# Fitting an antibody to an acidic surface of ribosomal protein L15

How does an antibody grip a surface where glutamates lie among nonpolar side chains? Covering the nonpolar groups is favorable, but taking water away from a carboxylate is costly unless a hydrogen bond donor or positive charge replaces it. This is the problem posed by a patch of helices and loops on bacterial 50S ribosomal protein L15.

Target sequence: MPKRGFTNINRKEYAVVNLDALNRFEDGTEVTPELLIETGVVSNEKAGVKVLAKGKVEKKLTVKAHKFSSAAKEAIEAAGGQTEVI

Starting antibody Fv: VH: EVQLVQSGAEVKKPGSSVKVSCKASGYTVSKAYISWVRQAPGQGLEWMGEISLKYGKPYYAQKFQGRVTITADESTSTAYMELSSLRSEDTAVYYCARFHRQGRVIFYWGQGTLVTVSS VL: NFMLTQPHSVSESPGKTVTISCTRSSGSIGDNLVQWYQQRPGSAPTTVIYRNPRRFTGVPDRFSGSIDSSSNSASLTISGLKTEDEADYYCQSSDSSLDVYVFGGGTKLTVL

A model of the two together, with the target as the first chain:
């Protein structure tokens, strides 16, 4: 098989965080890249943290990240939380 | 919300010991790493040692080896620092801090505990 | 064993730029992670830069960190100085031998 994992070196690469990973935090938590690193959800911050809509978020969270997919932003806000691009 | 709440200020005599507590709270606190840093009046920050709340194995700065004991109680998410054979130069504000092991990066600081050692 | 040397004090006017240096005495500063902490009078320190040059969330982008391998130093640069930036600043790095945090001696920034 040809090299399917080969990454274009000019492409920005974000550390991906899926919604279901956020449920480990309690309601009212301010989730930041620093908290994600300290807790081990993210091992390498790379070009920044991007939140994607895989899974469900069940907690009311304030999430601060470098990027959000539209679906992830909507899901967090629908759960009563807030999003902030930093 | 990540918080580190320390025990209150203490006044001690030379030759005695002091034990400062640091209760960690917030998210995934059971796996937190706690560092102890002190600051004498008008002086800089001085690292003393560290511990994992879950695994309980302490590491000490060479300067404090033999005088400092750092422990943890996983069930209460509390770390303790005990400094023995106190001298007047041990007068300082003692901070606990949550840190990430890679690079020993401090992300969150406690409010500090003043320990005054006077005759 | 290594030391991190910082100037004792620096001062500059509001709106200007200041750079605070942090020079490592032995071992490569570029091979180890560097942090910067701010301590306002009467307060606990707070984290400004972690894993140089990353800013802690909430820190304005006028704070930046850099490494100069040729001088074996790190620098914290604060542009657009504000009176609220008046504080003590500490650099910090670890020894690759795992058992030592080292803080710089601290720099008192006065905004005149």
């Amino acid at each position: 098989m040809p090299k399917r994992g080969f990454t274009n070196i000019n492409r920005k690469e974000y550390a991906v965080v899926n919604l279901d990973a956020l449920n480990r935090f309690e309601d009212g938590t301010e989730v930041t890249p620093e908290l994600l690193i300290e807790t081990g959800v993210v091992s390498n911050e790379k070009a920044g943290v991007k939140v994607l809509a895989k899974g469900k978020v069940e907690k009311k969270l304030t999430v601060k990240a470098h990027k959000f997919s539209s679906a992830a932003k909507e899901a967090i806000e629908a759960a009563g939380g807030q999003t902030e691009v930093i | 919300e990540v918080q580190l709440v320390q025990s209150g200020a203490e006044v001690k005599k030379p030759g005695s010991s002091v034990k400062v507590s640091c209760k960690a709270s917030g998210y995934t606190v059971s796996k937190a790493y706690i560092s102890w840093v002190r600051q004498a009046p008008g002086q800089g920050l001085e690292w003393m040692g560290e511990i994992s709340l879950k695994y309980g194995k302490p590491y000490y700065a060479q300067k404090f080896q033999g005088r400092v004991t750092i422990t943890a109680d996983e069930s209460t998410s509390t770390a303790y620092m005990e400094l023995s054979s106190l001298r007047s130069e041990d007068t300082a504000v003692y901070y606990c801090a949550r840190f990430h092991r890679q690079g020993r990066v401090i992300f969150y600081w406690g409010q500090g505990t003043l320990v005054t050692v006077s005759s | 064993n290594f030391m991190l040397t910082q100037p004792h004090s620096v001062s500059e006017s509001p709106g200007k730029t200041v750079t605070i240096s942090c020079t490592r005495s032995s071992g490569s500063i570029g091979d180890n992670l560097v942090q910067w902490y701010q301590q306002r009078p009467g307060s606990a320190p707070t984290t400004v830069i972690y894993r140089n040059p990353r800013r802690f969330t909430g820190v304005p982008d006028r704070f930046s960190g850099s490494i100069d391998s040729s001088s074996n130093s790190a620098s914290l640069t604060i542009s657009g100085l504000k009176t609220e930036d008046e504080a003590d600043y500490y650099c910090q790095s670890s020894d690759s031998s795992l058992d030592v945090y080292v803080f710089g001696g601290g720099t008192k920034l006065t905004v005149l």

Residues are numbered sequentially along each chain, not by an antibody convention, and VH or VL marks those of the binder. Every structure and effect on binding described here comes from computation, not experiment.

## 1. VL T57S and V100I

VL Thr57 in CDR-L2 loses a methyl group, while VL Val100 in CDR-L3 gains one. The starting design has no reliable placement on the target, so their contacts are unknown. The variant ranks worse. It too lacks a dependable pose, leaving no structural explanation.

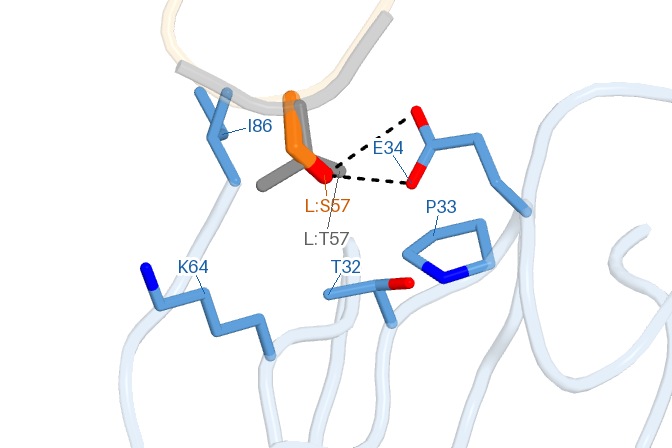
VL T57S near target Thr32, Glu34 and Ile86, with the old side chain gray, the new one orange and target residues blue. The close-ups each come from a single predicted structure, whose polar contacts are dashed; a bond that most other predictions lack is treated as absent in the text.

## 2. VL T57S

The same serine now enters the starting design alone, and is predicted to diminish binding. The pose remains uncertain, but this mutation is evidently unfavorable even without V100I.

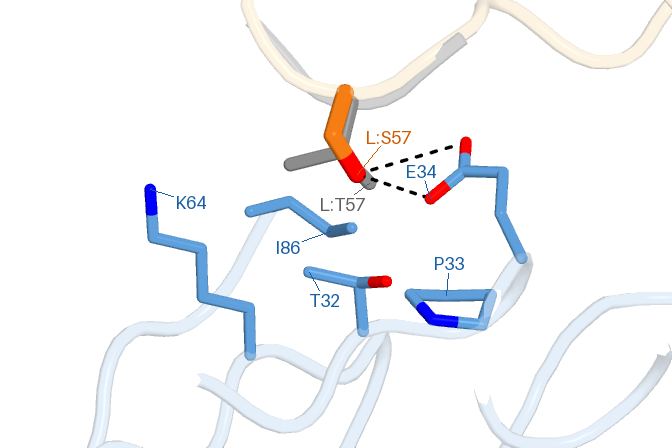
VL T57S beside target Thr32, Pro33 and Glu34.

## 3. VH Y27L, R98H and H100R

Leucine replaces VH Tyr27 in CDR-H1, and an arginine and a histidine trade places in CDR-H3. None has assignable contacts in the starting design. The combination ranks worse. With the complex still poorly defined, no single mutation can be blamed.

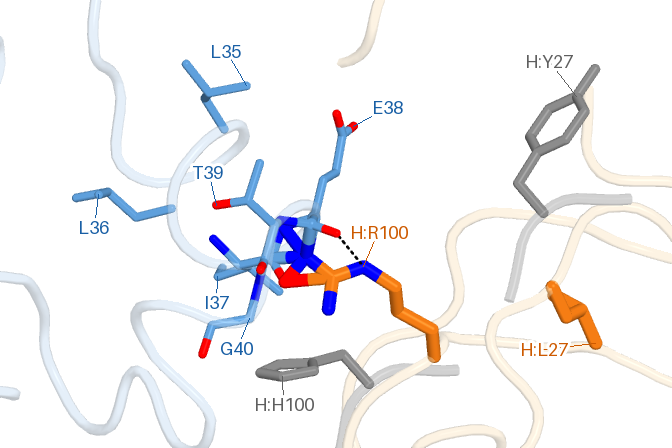
VH Y27L and H100R near target Leu35, Ile37 and Glu38, with the old binder laid onto the new pose.

## 4. VH Y27P

VH Tyr27, its partners still unknown, becomes proline. This mutation is predicted to boost binding and gives the best design so far. A well-defined complex emerges, with VH Pro27 resting against target Thr29 and Leu35. Proline restricts the backbone and offers a nonpolar ring, so it may help through loop shape as well as contact.

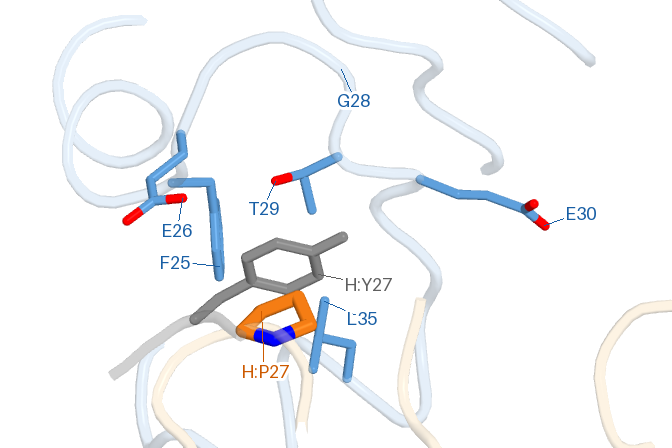
VH Y27P near target Phe25, Thr29 and Leu35.

## 5. VH P27Y and VL P53I

VH Pro27, which lies against target Thr29 and Leu35, returns to tyrosine. VL Pro53 in CDR-L2, which has no persistent target contact, becomes isoleucine. The pair is expected to reduce affinity, and the placement becomes unreliable again. Undoing the previous mutation could account for this, although altering CDR-L2 may also contribute.

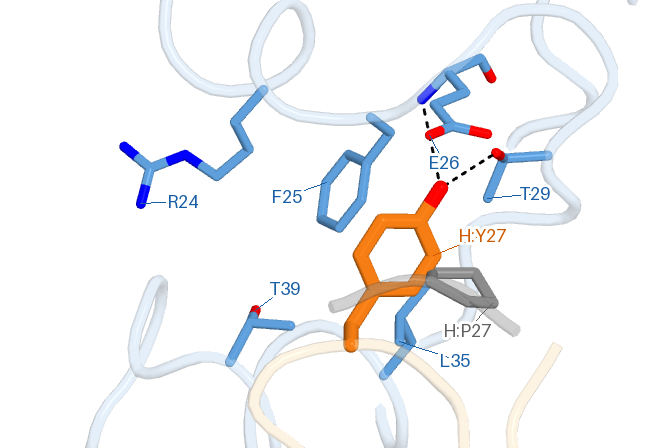
VH P27Y among target Phe25, Glu26, Thr29 and Leu35.

## 6. VL T57N

Asparagine replaces VL Thr57, which in the best design so far sits against target Thr32 and hydrogen bonds to target Glu34 through both backbone and side chain. The variant ranks far worse and cannot be placed with confidence. Asparagine also donates hydrogen bonds, but its longer, planar amide probably presents them with a different geometry.

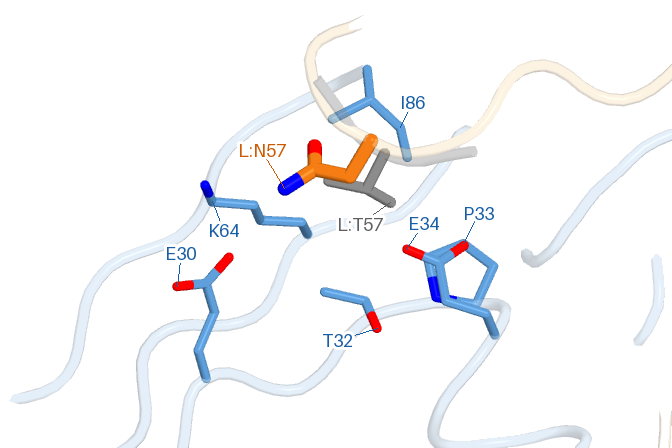
VL T57N laid onto the earlier design's pose, near target Thr32, Glu34 and Ile86.

## 7. VH P27V, F99I and Y108A

Valine replaces VH Pro27 beside target Thr29 and Leu35, and CDR-H3 loses two aromatic rings. VH Phe99 grazes target Glu38, while VH Tyr108 brushes target Thr32, Glu34, Leu35 and Glu38. Together the mutations are predicted to diminish binding greatly. No credible pose remains. The rings may support the loop's shape, but their loss cannot be separated from that of the proline.

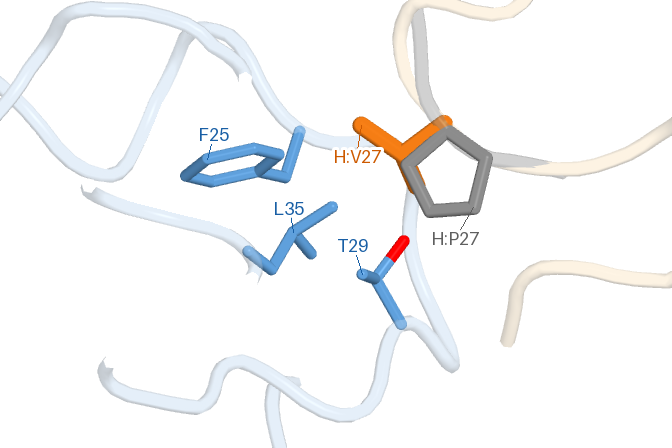
VH P27V laid onto the earlier design's pose, near target Phe25, Thr29 and Leu35.

## 8. VL T57I

VL Thr57, the partner of target Thr32 and Glu34, becomes isoleucine, which keeps the branching but has no hydroxyl. This is expected to reduce affinity sharply, and the binding mode becomes uncertain. Since serine and asparagine also lose, the position seems to need threonine's hydroxyl and compact branched shape together.

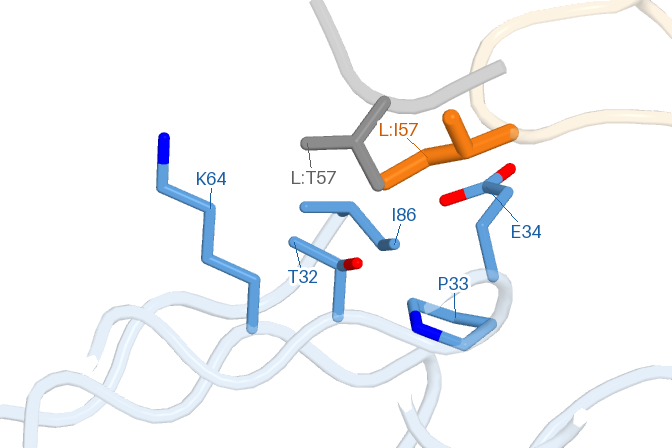
VL T57I beside target Thr32, Glu34 and Ile86.

## 9. VL F56Y

A hydroxyl is added to VL Phe56, the CDR-L2 ring that leans on target Glu34. The variant ranks far worse. Without a trustworthy pose the cause is speculative, but the hydroxyl may crowd its neighbors or be buried without a partner.

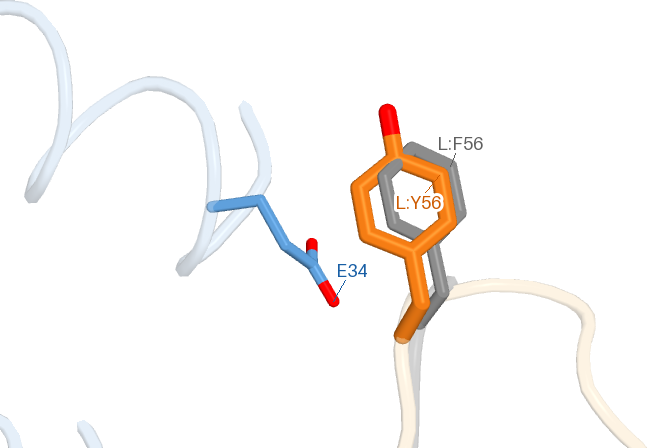
VL F56Y next to target Glu34.

## 10. VH T28A, VH G103L and VL L33D

VH Thr28 in CDR-H1 touches target Thr39, whereas VH Gly103 in CDR-H3 and VL Leu33 in CDR-L1 have no consistent target contact. Changing them to alanine, leucine and aspartate, respectively, is expected to enhance affinity, and all three mutations are carried forward.

VH Ala28 still meets target Thr39, VH Leu103 skims target Ile37, and VL Asp33 finds no steady partner on the target. Elsewhere, VL Arg51 gains a salt bridge to target Glu45, VL Tyr50 loses its hydrogen bond to that glutamate, and VH Pro27 loses contact with target Thr29. The new charge pairing may explain the gain, but no one mutation can be credited.

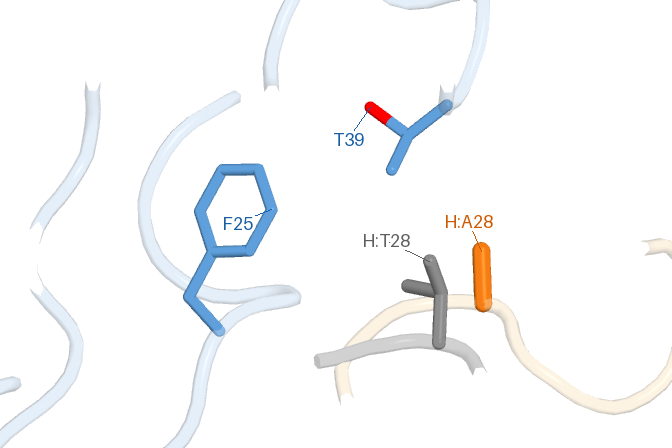
VH T28A near target Phe25 and Thr39.

## 11. VL Y101E

Glutamate replaces VL Tyr101, a CDR-L3 residue without lasting target contact. The variant ranks better and becomes the best design so far. VL Glu101 does not engage the target either, so the contacts do not explain the improvement.

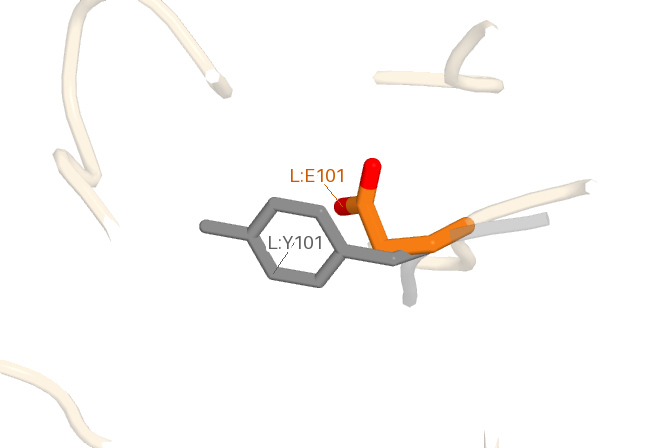
VL Y101E, with no target residue close enough to be drawn.

## 12. VL R54H

VL Arg54 in CDR-L2 lies along target Glu45, forms a salt bridge with it, and hydrogen bonds to the backbone of target Lys46. Histidine here is predicted to diminish binding severely, and the complex loses definition. Shorter and mostly uncharged at neutral pH, histidine probably supplies neither the reach nor the charge of arginine.

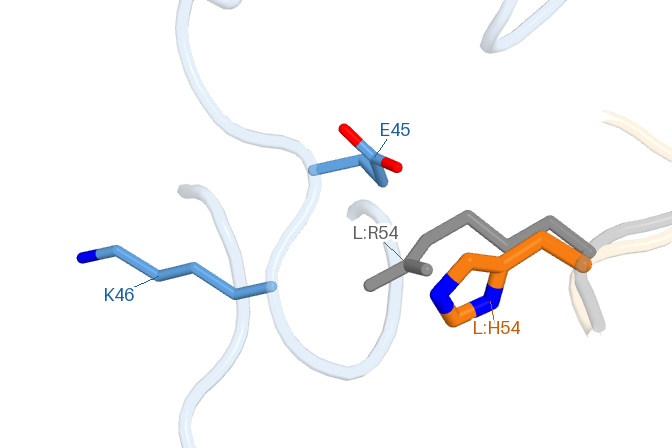
VL R54H laid onto the earlier design's pose, beside target Glu45 and Lys46.

## 13. VL Y50T

Threonine replaces VL Tyr50, a framework residue that hydrogen bonds to target Glu34 and presses against both it and target Ile37. The variant ranks far worse, with no reliable placement. Threonine retains a hydroxyl, but is likely too short to reach the carboxylate or cover the isoleucine.

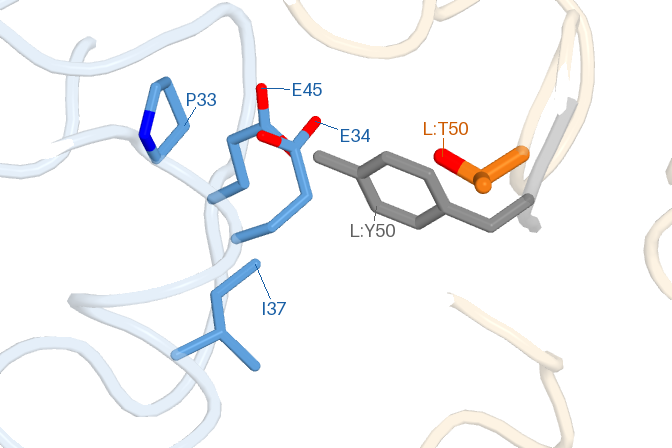
VL Y50T near target Glu34, Ile37 and Glu45.

## 14. VH P27Y and Q102K

VH Pro27, now against target Phe25 and Leu35, becomes tyrosine. VH Gln102 in CDR-H3, which has no stable target contact, becomes lysine. The pair is predicted to boost binding, and both mutations are kept.

VH Tyr27 spreads across target Phe25, Thr29, Leu35 and Thr39, and hydrogen bonds to target Thr29 and the Glu26 backbone. VH Lys102 makes no regular contact, though its charge might suit the acidic surface, and neither mutation is isolated here. Tyrosine loses to proline in variants 4 and 5, so its value appears to depend on the surrounding sequence.

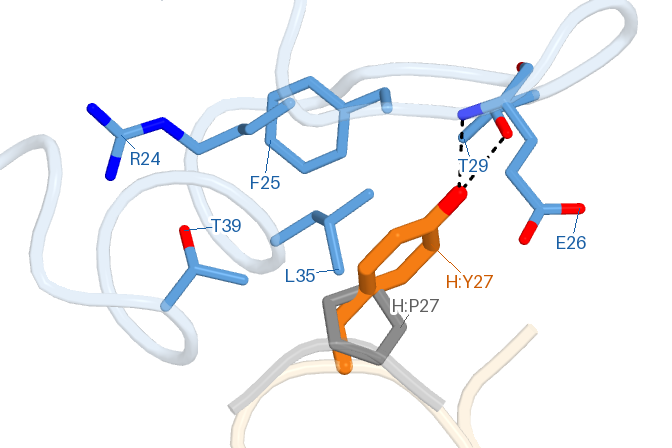
VH P27Y among target Phe25, Glu26, Thr29, Leu35 and Thr39.

## 15. VH F107L and VL Y50L

Leucines replace VH Phe107 in CDR-H3 and VL Tyr50. Both rings cover target Glu34 and Ile37, and the tyrosine also hydrogen bonds to that glutamate. The change is expected to reduce affinity greatly and leaves the pose unresolved. Together with variant 13, this suggests a need for broad aromatic surfaces here, although the phenylalanine's own share is unknown.

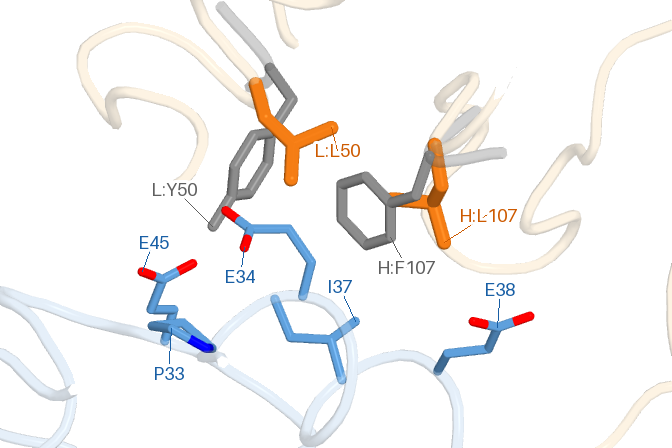
VL Y50L and VH F107L near target Glu34, Ile37 and Glu38.

## 16. VL R51Q

VL Arg51 in CDR-L2, salt-bridged to target Glu45, becomes neutral glutamine. The variant ranks far worse. VL Gln51 holds no steady target contact, and VL Thr57 loses touch with target Ile86. VL Tyr50 regains a hydrogen bond to target Glu45, which apparently cannot make up for the missing charge pair.

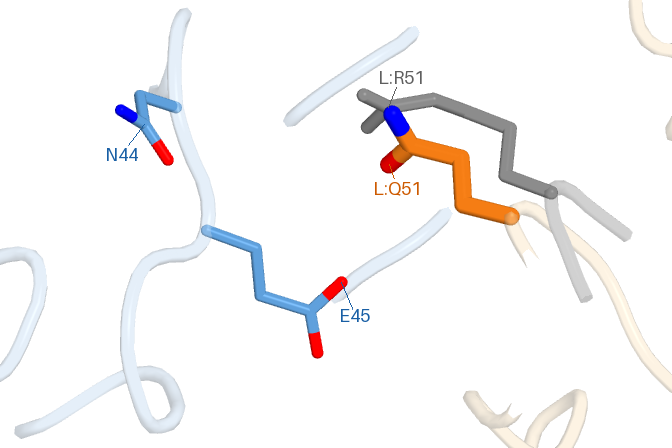
VL R51Q beside target Asn44 and Glu45.

## 17. VL F56G

Glycine removes the VL Phe56 ring that rests on target Glu34. This is predicted to diminish binding substantially. VL Gly56 scarcely reaches the glutamate, and VH Tyr27 loses its hydrogen bonds to target Glu26 and Thr29 and its contact with target Leu35. New contacts, from VH Tyr27 to target Arg24 and from VL Tyr50 to target Glu45, do not compensate. The ring may therefore help orient the whole Fv.

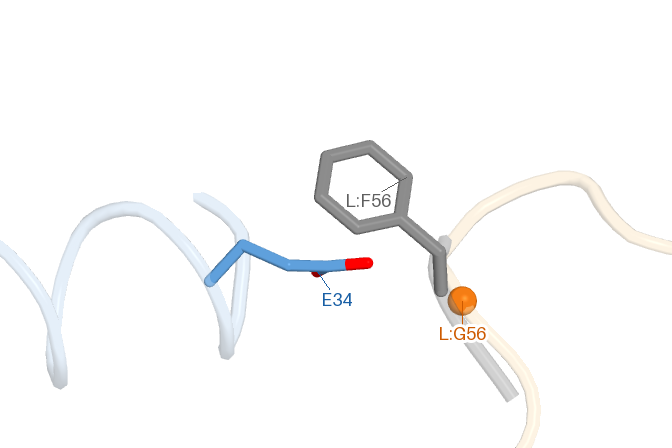
VL F56G next to target Glu34.

## What this target wants from a binder

Variant 14 is the best design overall and ranks far better than the start, with a confidently modelled interface. It carries VH T28A, Q102K and G103L with VL L33D and Y101E, while VH position 27 is back to tyrosine.

Its sequence: VH: EVQLVQSGAEVKKPGSSVKVSCKASGYAVSKAYISWVRQAPGQGLEWMGEISLKYGKPYYAQKFQGRVTITADESTSTAYMELSSLRSEDTAVYYCARFHRKLRVIFYWGQGTLVTVSS VL: NFMLTQPHSVSESPGKTVTISCTRSSGSIGDNDVQWYQQRPGSAPTTVIYRNPRRFTGVPDRFSGSIDSSSNSASLTISGLKTEDEADYYCQSSDSSLDVEVFGGGTKLTVL

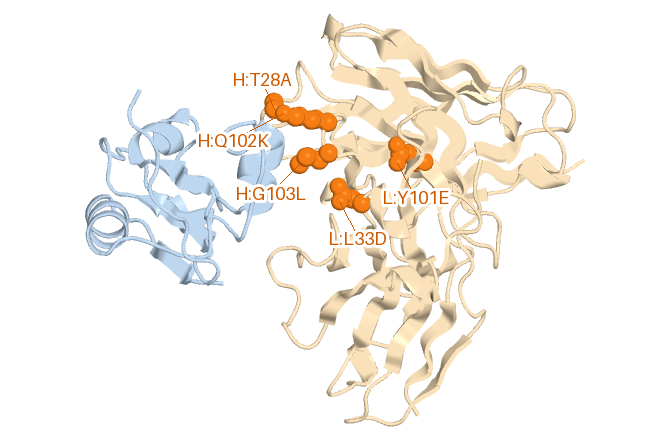
The whole final complex, with the target pale blue, the binder pale orange and side chains that differ from the start as orange spheres.

The predictions favor long, positive side chains opposite the target's glutamates: VL Arg51 and Arg54 at target Glu45, and VH Arg98 at target Glu38. Around target Glu34 they favor hydrogen bond donors and aromatic cover, supplied by VL Thr57, Tyr50 and Phe56 with VH Phe107. VH His100 meets target Ile37 and VH Tyr108 meets target Glu38, although none of these CDR-H3 residues is tested alone.

In CDR-H1, a small alanine at VH position 28 suffices against target Thr39. VH Tyr27 covers the patch around target Phe25 and Leu35, but proline is preferred in the starting background, so this position should be judged in context.

The predictions argue against neutralizing the CDR-L2 arginines or shrinking the interface rings. Even modest changes, such as serine for VL Thr57 or tyrosine for VL Phe56, are disfavored, which suggests that this site needs precise shape as well as complementary charge.